# Mutations in a minibinder against a VapC family toxin

The target was a type II toxin-antitoxin system VapC family toxin from Acidobacteriota.

Target sequence: MGLKPIYVYLDSCLVIYLVEEHQIFAPLLENYIENTPDLIFVVSDLTEMECLVIPFRKNNQRLIEKFYDWFNQAKIVSLNKEIFHQAAQLRADFSSLKTPDALHLATAIHHNCHEFWTNDNRLDKVSPNLVKNILTN

Starting binder sequence: NFASLSPSAQRRRLARLARRVLEGIKAAGGNDPDSPEIRQALRILFRQLERILGNYEAVYNLFRDNGLDDLAAWYREMR

All structures and outcomes described here came from a structure prediction model, and real binding may differ.

## A41G

The A41G variant was predicted to bind better than the starting design and became the incumbent. Alanine and glycine at this position in binder helix 2 both only grazed target I24, F25 and L28, but nearby binder E37 gained packing and a hydrogen bond with target H22. Removing the methyl group may have let the helix settle more closely against the target.

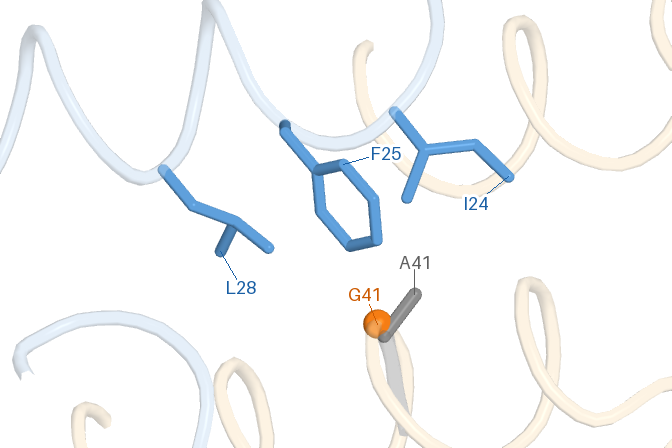
A41G beside target I24, F25 and L28, with the old side chain gray, the new one orange and target residues blue. The close-ups each come from a single predicted structure, whose polar contacts are dashed; the description keeps to bonds found in a majority of the models.

## L45N

Predicted affinity was far lower with L45N. Binder L45, in helix 2, had rested against target L28, and with asparagine there the binder could not be placed reliably. A polar amide was probably a poor partner for the target's leucine.

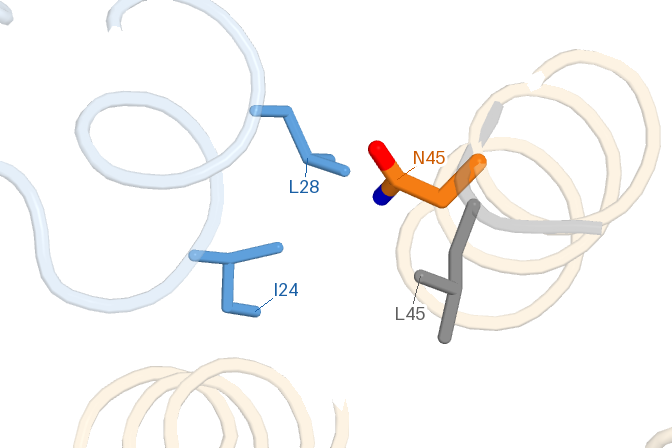
L45N laid onto the earlier design's pose, with target I24 and L28.

## L17K + I38L

This pair was predicted to bind far worse than the incumbent. Binder L17 in helix 1 had lain against target P27, L28 and N31, whereas binder I38 in helix 2 had only brushed target I24. The variant had no dependable binding mode. A charge on a largely nonpolar patch was the likelier cause, although neither mutation was tested alone.

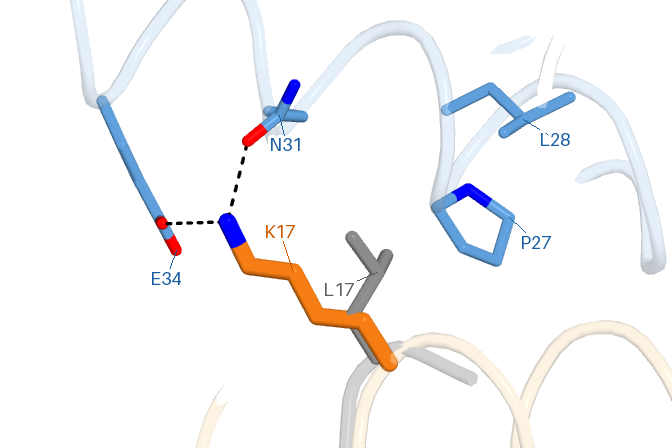
L17K with target P27, L28, N31 and E34.

## A28M + A73R

A28M + A73R left predicted affinity about the same and was not kept. In binder helix 1, methionine leaned on target I24, where alanine had scarcely reached target Q23 and I24. Binder position 73, in helix 4, had no lasting target contact with either residue. The added nonpolar contact brought no evident benefit in this pairing.

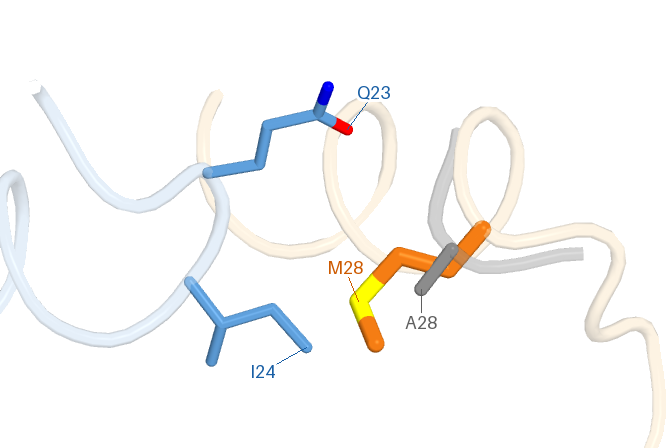
A28M with target Q23 and I24.

## I44V + L49V

With I44V + L49V, predicted affinity was higher, and both helix 2 mutations were carried forward. Binder V44 kept the isoleucine's contacts with target L28 and L135, while position 49 stayed out of the interface. The smaller side chains may have eased the fit of the helix, but the contacts did not explain the gain.

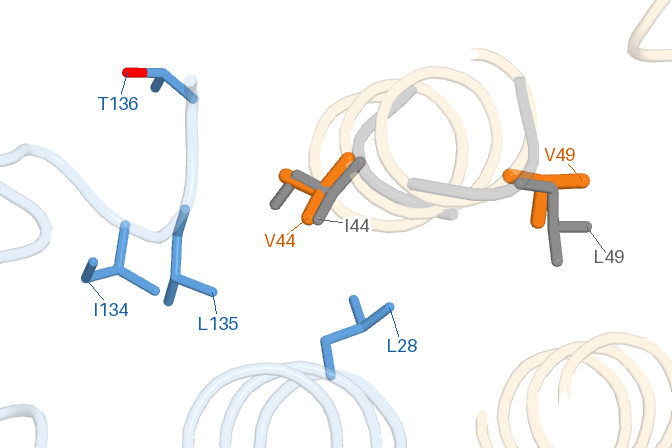
I44V + L49V with target L28, I134, L135 and T136.

## A28E + D32A

This variant was predicted to bind about as well as the incumbent, which stayed. Binder A28 had skimmed target Q23, and glutamate extended that to equally faint contact with target H22 and I24. Binder loop position 32 did not engage the target before or after.

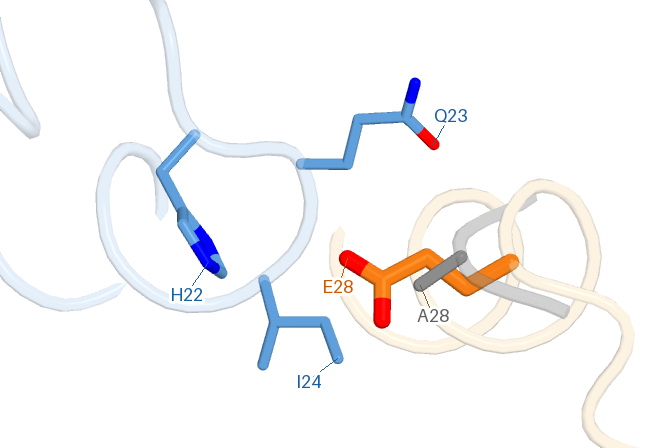
A28E with target H22, Q23 and I24.

## A28E + G30A + R51Q

Together these mutations were predicted to bind better, giving a new incumbent. This time binder E28 settled against target I24, presumably through its methylene groups. Binder position 30 remained out of contact, and R51Q in helix 2 gave up a marginal contact with target N137. Alanine favors a helix more than glycine does and may have steadied helix 1, but the gain could not be assigned to any one mutation.

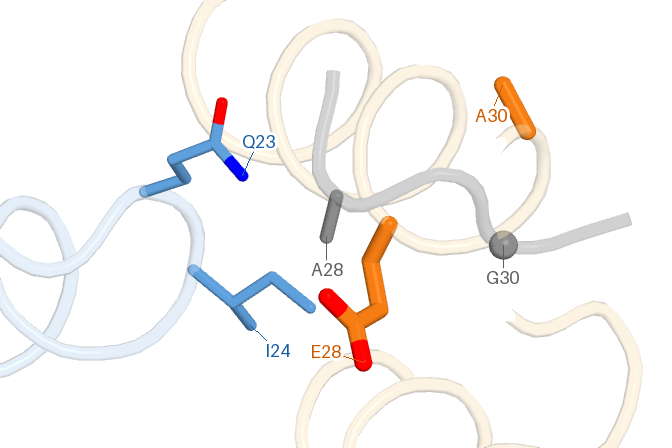
A28E + G30A with target Q23 and I24.

## G24T + E28Y + V44N

Predicted affinity fell sharply with G24T + E28Y + V44N, and the binder's placement became uncertain. In the incumbent, binder G24 had lain just within reach of target Q23 and I24, E28 had met target I24, and V44 had covered target L28 and L135. Added bulk on helix 1 may have crowded the target, or the asparagine may have been ill suited to its leucines.

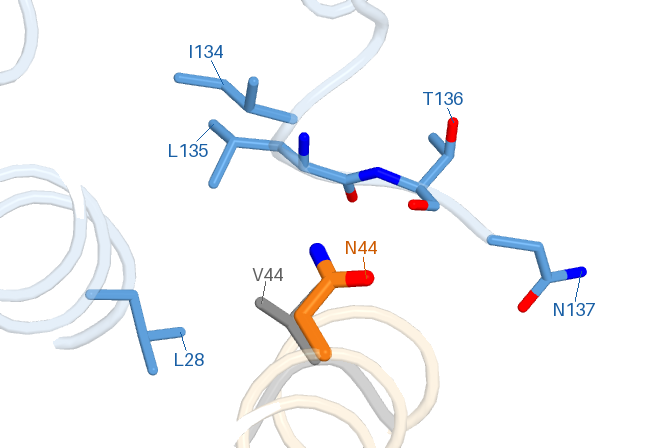
V44N laid onto the earlier design's pose, with target L28, I134, L135, T136 and N137.

## A27D + E28P + Q40L

The variant was predicted to bind much worse. Binder D27 turned a slight contact with target Q23 into packing and a hydrogen bond, but P28 lost the contact with target I24. In helix 2, binder L40 lay against target F25 and T136, yet could not replace the glutamine's hydrogen bonds to target N119 and the L135 backbone. Those losses, perhaps with proline distorting helix 1, apparently outweighed the new contacts.

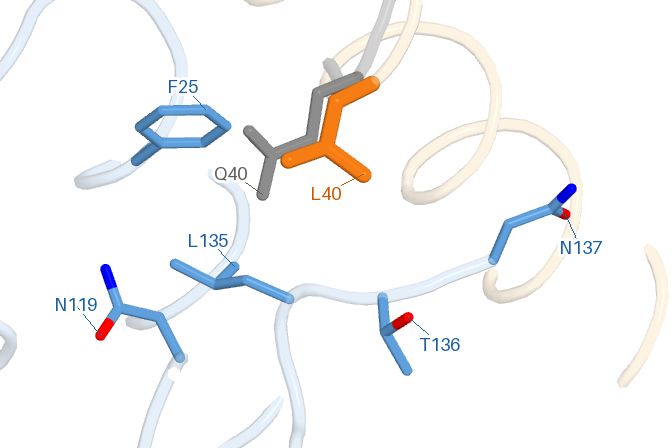
Q40L with target F25, N119, L135, T136 and N137.

## E28D

On its own, E28D lowered predicted affinity. Binder E28 had rested on target I24, whereas aspartate only grazed target Q23. Since the charge was unchanged, the loss probably reflected aspartate's shorter reach or its weaker preference for a helix.

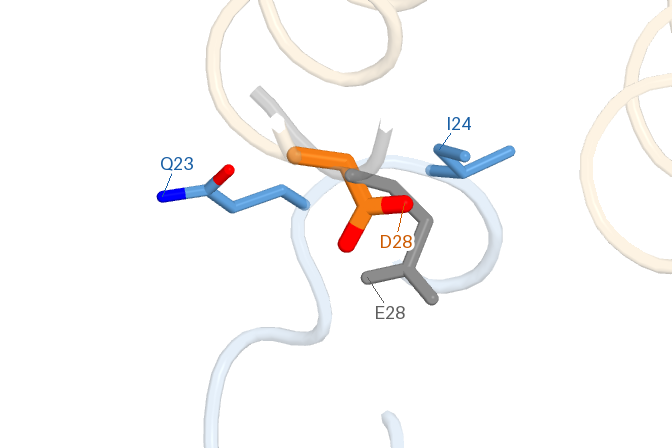
E28D with target Q23 and I24.

## G41W

G41W was predicted to bind far worse. Binder G41 had sat lightly beside target I24, F25 and L28, and no reliable complex emerged with tryptophan. As glycine had also outperformed alanine, this position seemed to have little room for a side chain, despite its hydrophobic neighbors.

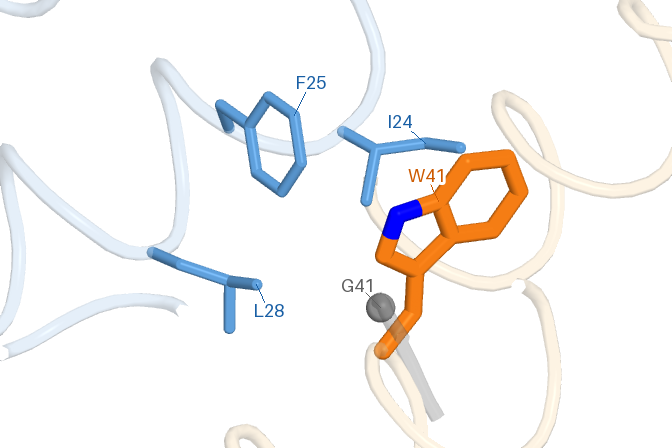
G41W with target I24, F25 and L28.

## K26R

Predicted affinity was essentially unchanged by K26R, which was not retained. Neither lysine nor arginine at this site in binder helix 1 held a contact with the target, and the exchange preserved the charge.

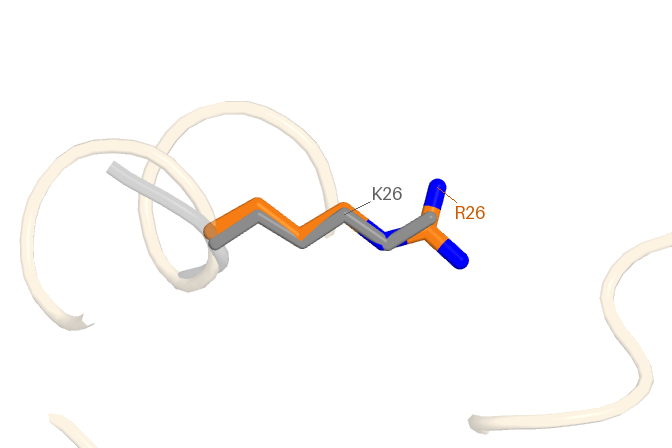
K26R, with no target residue close enough to be drawn.

## R13F + L17R + G24S

These helix 1 mutations gave a much lower predicted affinity and left the binding mode unresolved. Binder R13 had formed a salt bridge with target E34, which phenylalanine could not do. L17R put a charge where leucine had met target P27, L28 and N31, and G24S added a side chain near target Q23 and I24. Any of them could have contributed, although the result echoed the earlier variant containing L17K.

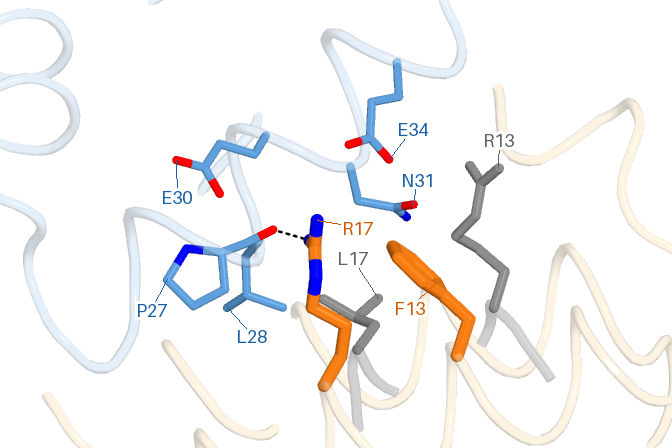
R13F + L17R with target P27, L28, E30, N31 and E34.

## N1S + K26R

N1S + K26R made no appreciable difference to predicted affinity, so the incumbent stood. The binder's N-terminal residue and its position 26 both lacked persistent target contacts, before and after mutation.

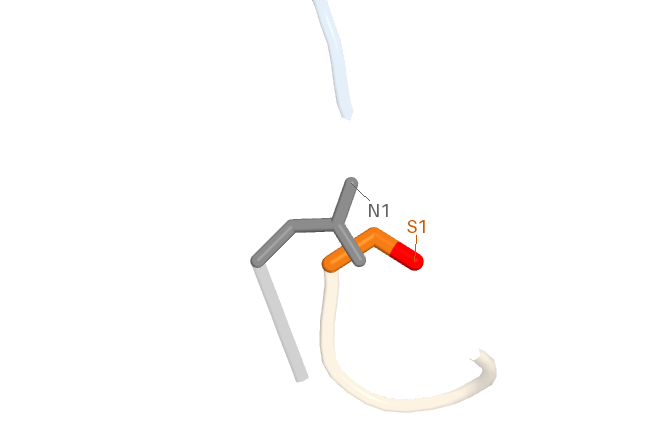
N1S, with no target residue near enough to show.

## L42K

The L42K variant was predicted to bind much like the incumbent and was set aside. Position 42, in binder helix 2, did not engage the target with either side chain. Binder E37 lost its hydrogen bond to target H22, which suggested that this bond was dispensable and might not account for the earlier gain from A41G.

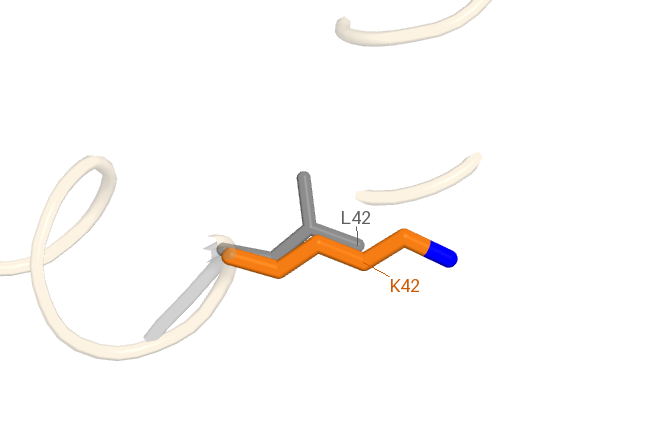
L42K, with no target residue within drawing distance.

## D32A + E77A

With D32A + E77A, the binder was predicted to bind worse. Neither its loop position 32 nor position 77 in helix 4 had sustained contact with the target, yet binder E28 lost its packing against target I24. The effect was probably indirect. E28 had also made only faint contacts in A28E + D32A, hinting that D32 helped to position it, though D32A was never tested alone.

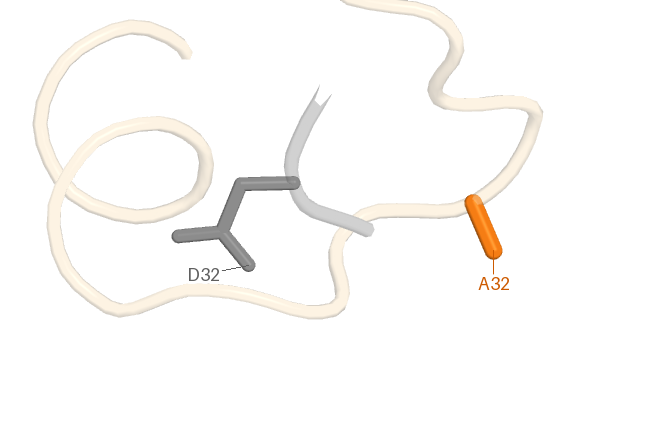
D32A, with the old binder laid onto the new pose and no target residue close enough to be drawn.

## F2L + I25L + R43Y

Predicted affinity stayed about level with F2L + I25L + R43Y, and the incumbent remained. In the binder's N-terminal loop, L2 kept the contact with target N35 and added a backbone hydrogen bond to it. Binder L25 met target I24 as isoleucine had, Y43 made no lasting contact, and binder V21 gained packing against target P27. The extra contacts yielded no net advantage.

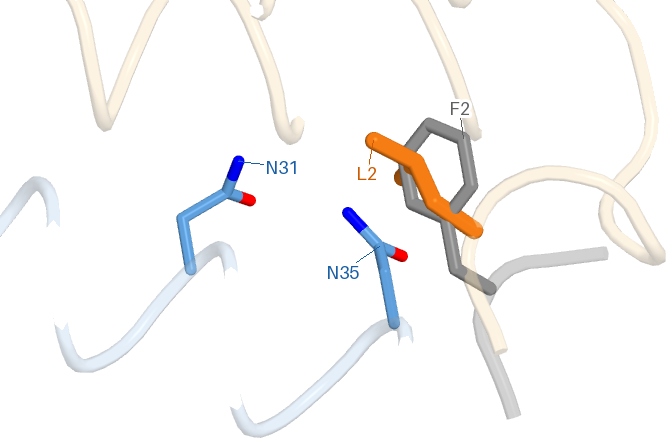
F2L with target N31 and N35.

## The final design

The best design carried A28E + G30A + A41G + I44V + L49V + R51Q. It was predicted to bind far better than the starting design, and its interface was modelled with confidence.

Final binder sequence: NFASLSPSAQRRRLARLARRVLEGIKAEGANDPDSPEIRQGLRVLFRQVEQILGNYEAVYNLFRDNGLDDLAAWYREMR

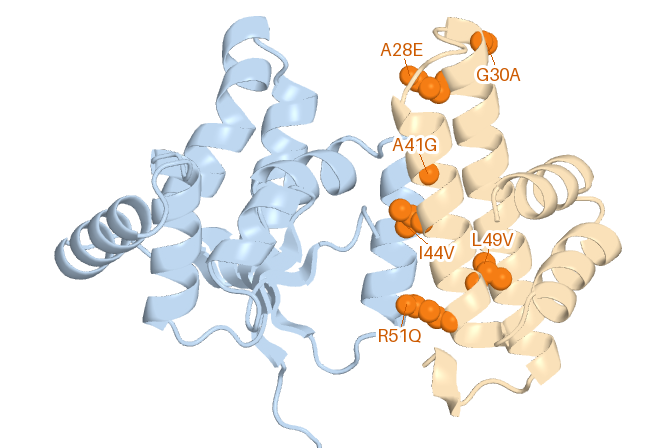
The whole final complex, with the target pale blue, the binder pale orange and the side chains that differ from the start as orange spheres.

## What this target wants from a binder

The predictions favored a nonpolar face on binder helices 1 and 2. Binder L17, V21, V44 and L45 gathered around target L28, with L17 also reaching target P27 and V44 reaching target L135. Binder I25 and E28 met target I24, and glutamate served better than the shorter aspartate at position 28. At binder position 41, glycine was the best residue tried.

Polar side chains bordered this face in the favored model. Binder R13 and R20 formed salt bridges with target E34 and E30, respectively. Hydrogen bonds joined binder Q40 to target N119 and the L135 backbone, binder Q48 to target N31 and the L28 backbone, and binder R47 to the target T136 backbone. None of these was tested in isolation.

The predictions argued most directly against a polar residue such as asparagine at binder position 45 and against bulk at 41. Combined mutations also cautioned, less conclusively, against positive charge at 17, larger residues at 24, proline at 28, asparagine at 44, and removal of R13, D32 or Q40. Binder positions 1, 26 and 42, outside the interface, tolerated the mutations tried without a predicted gain.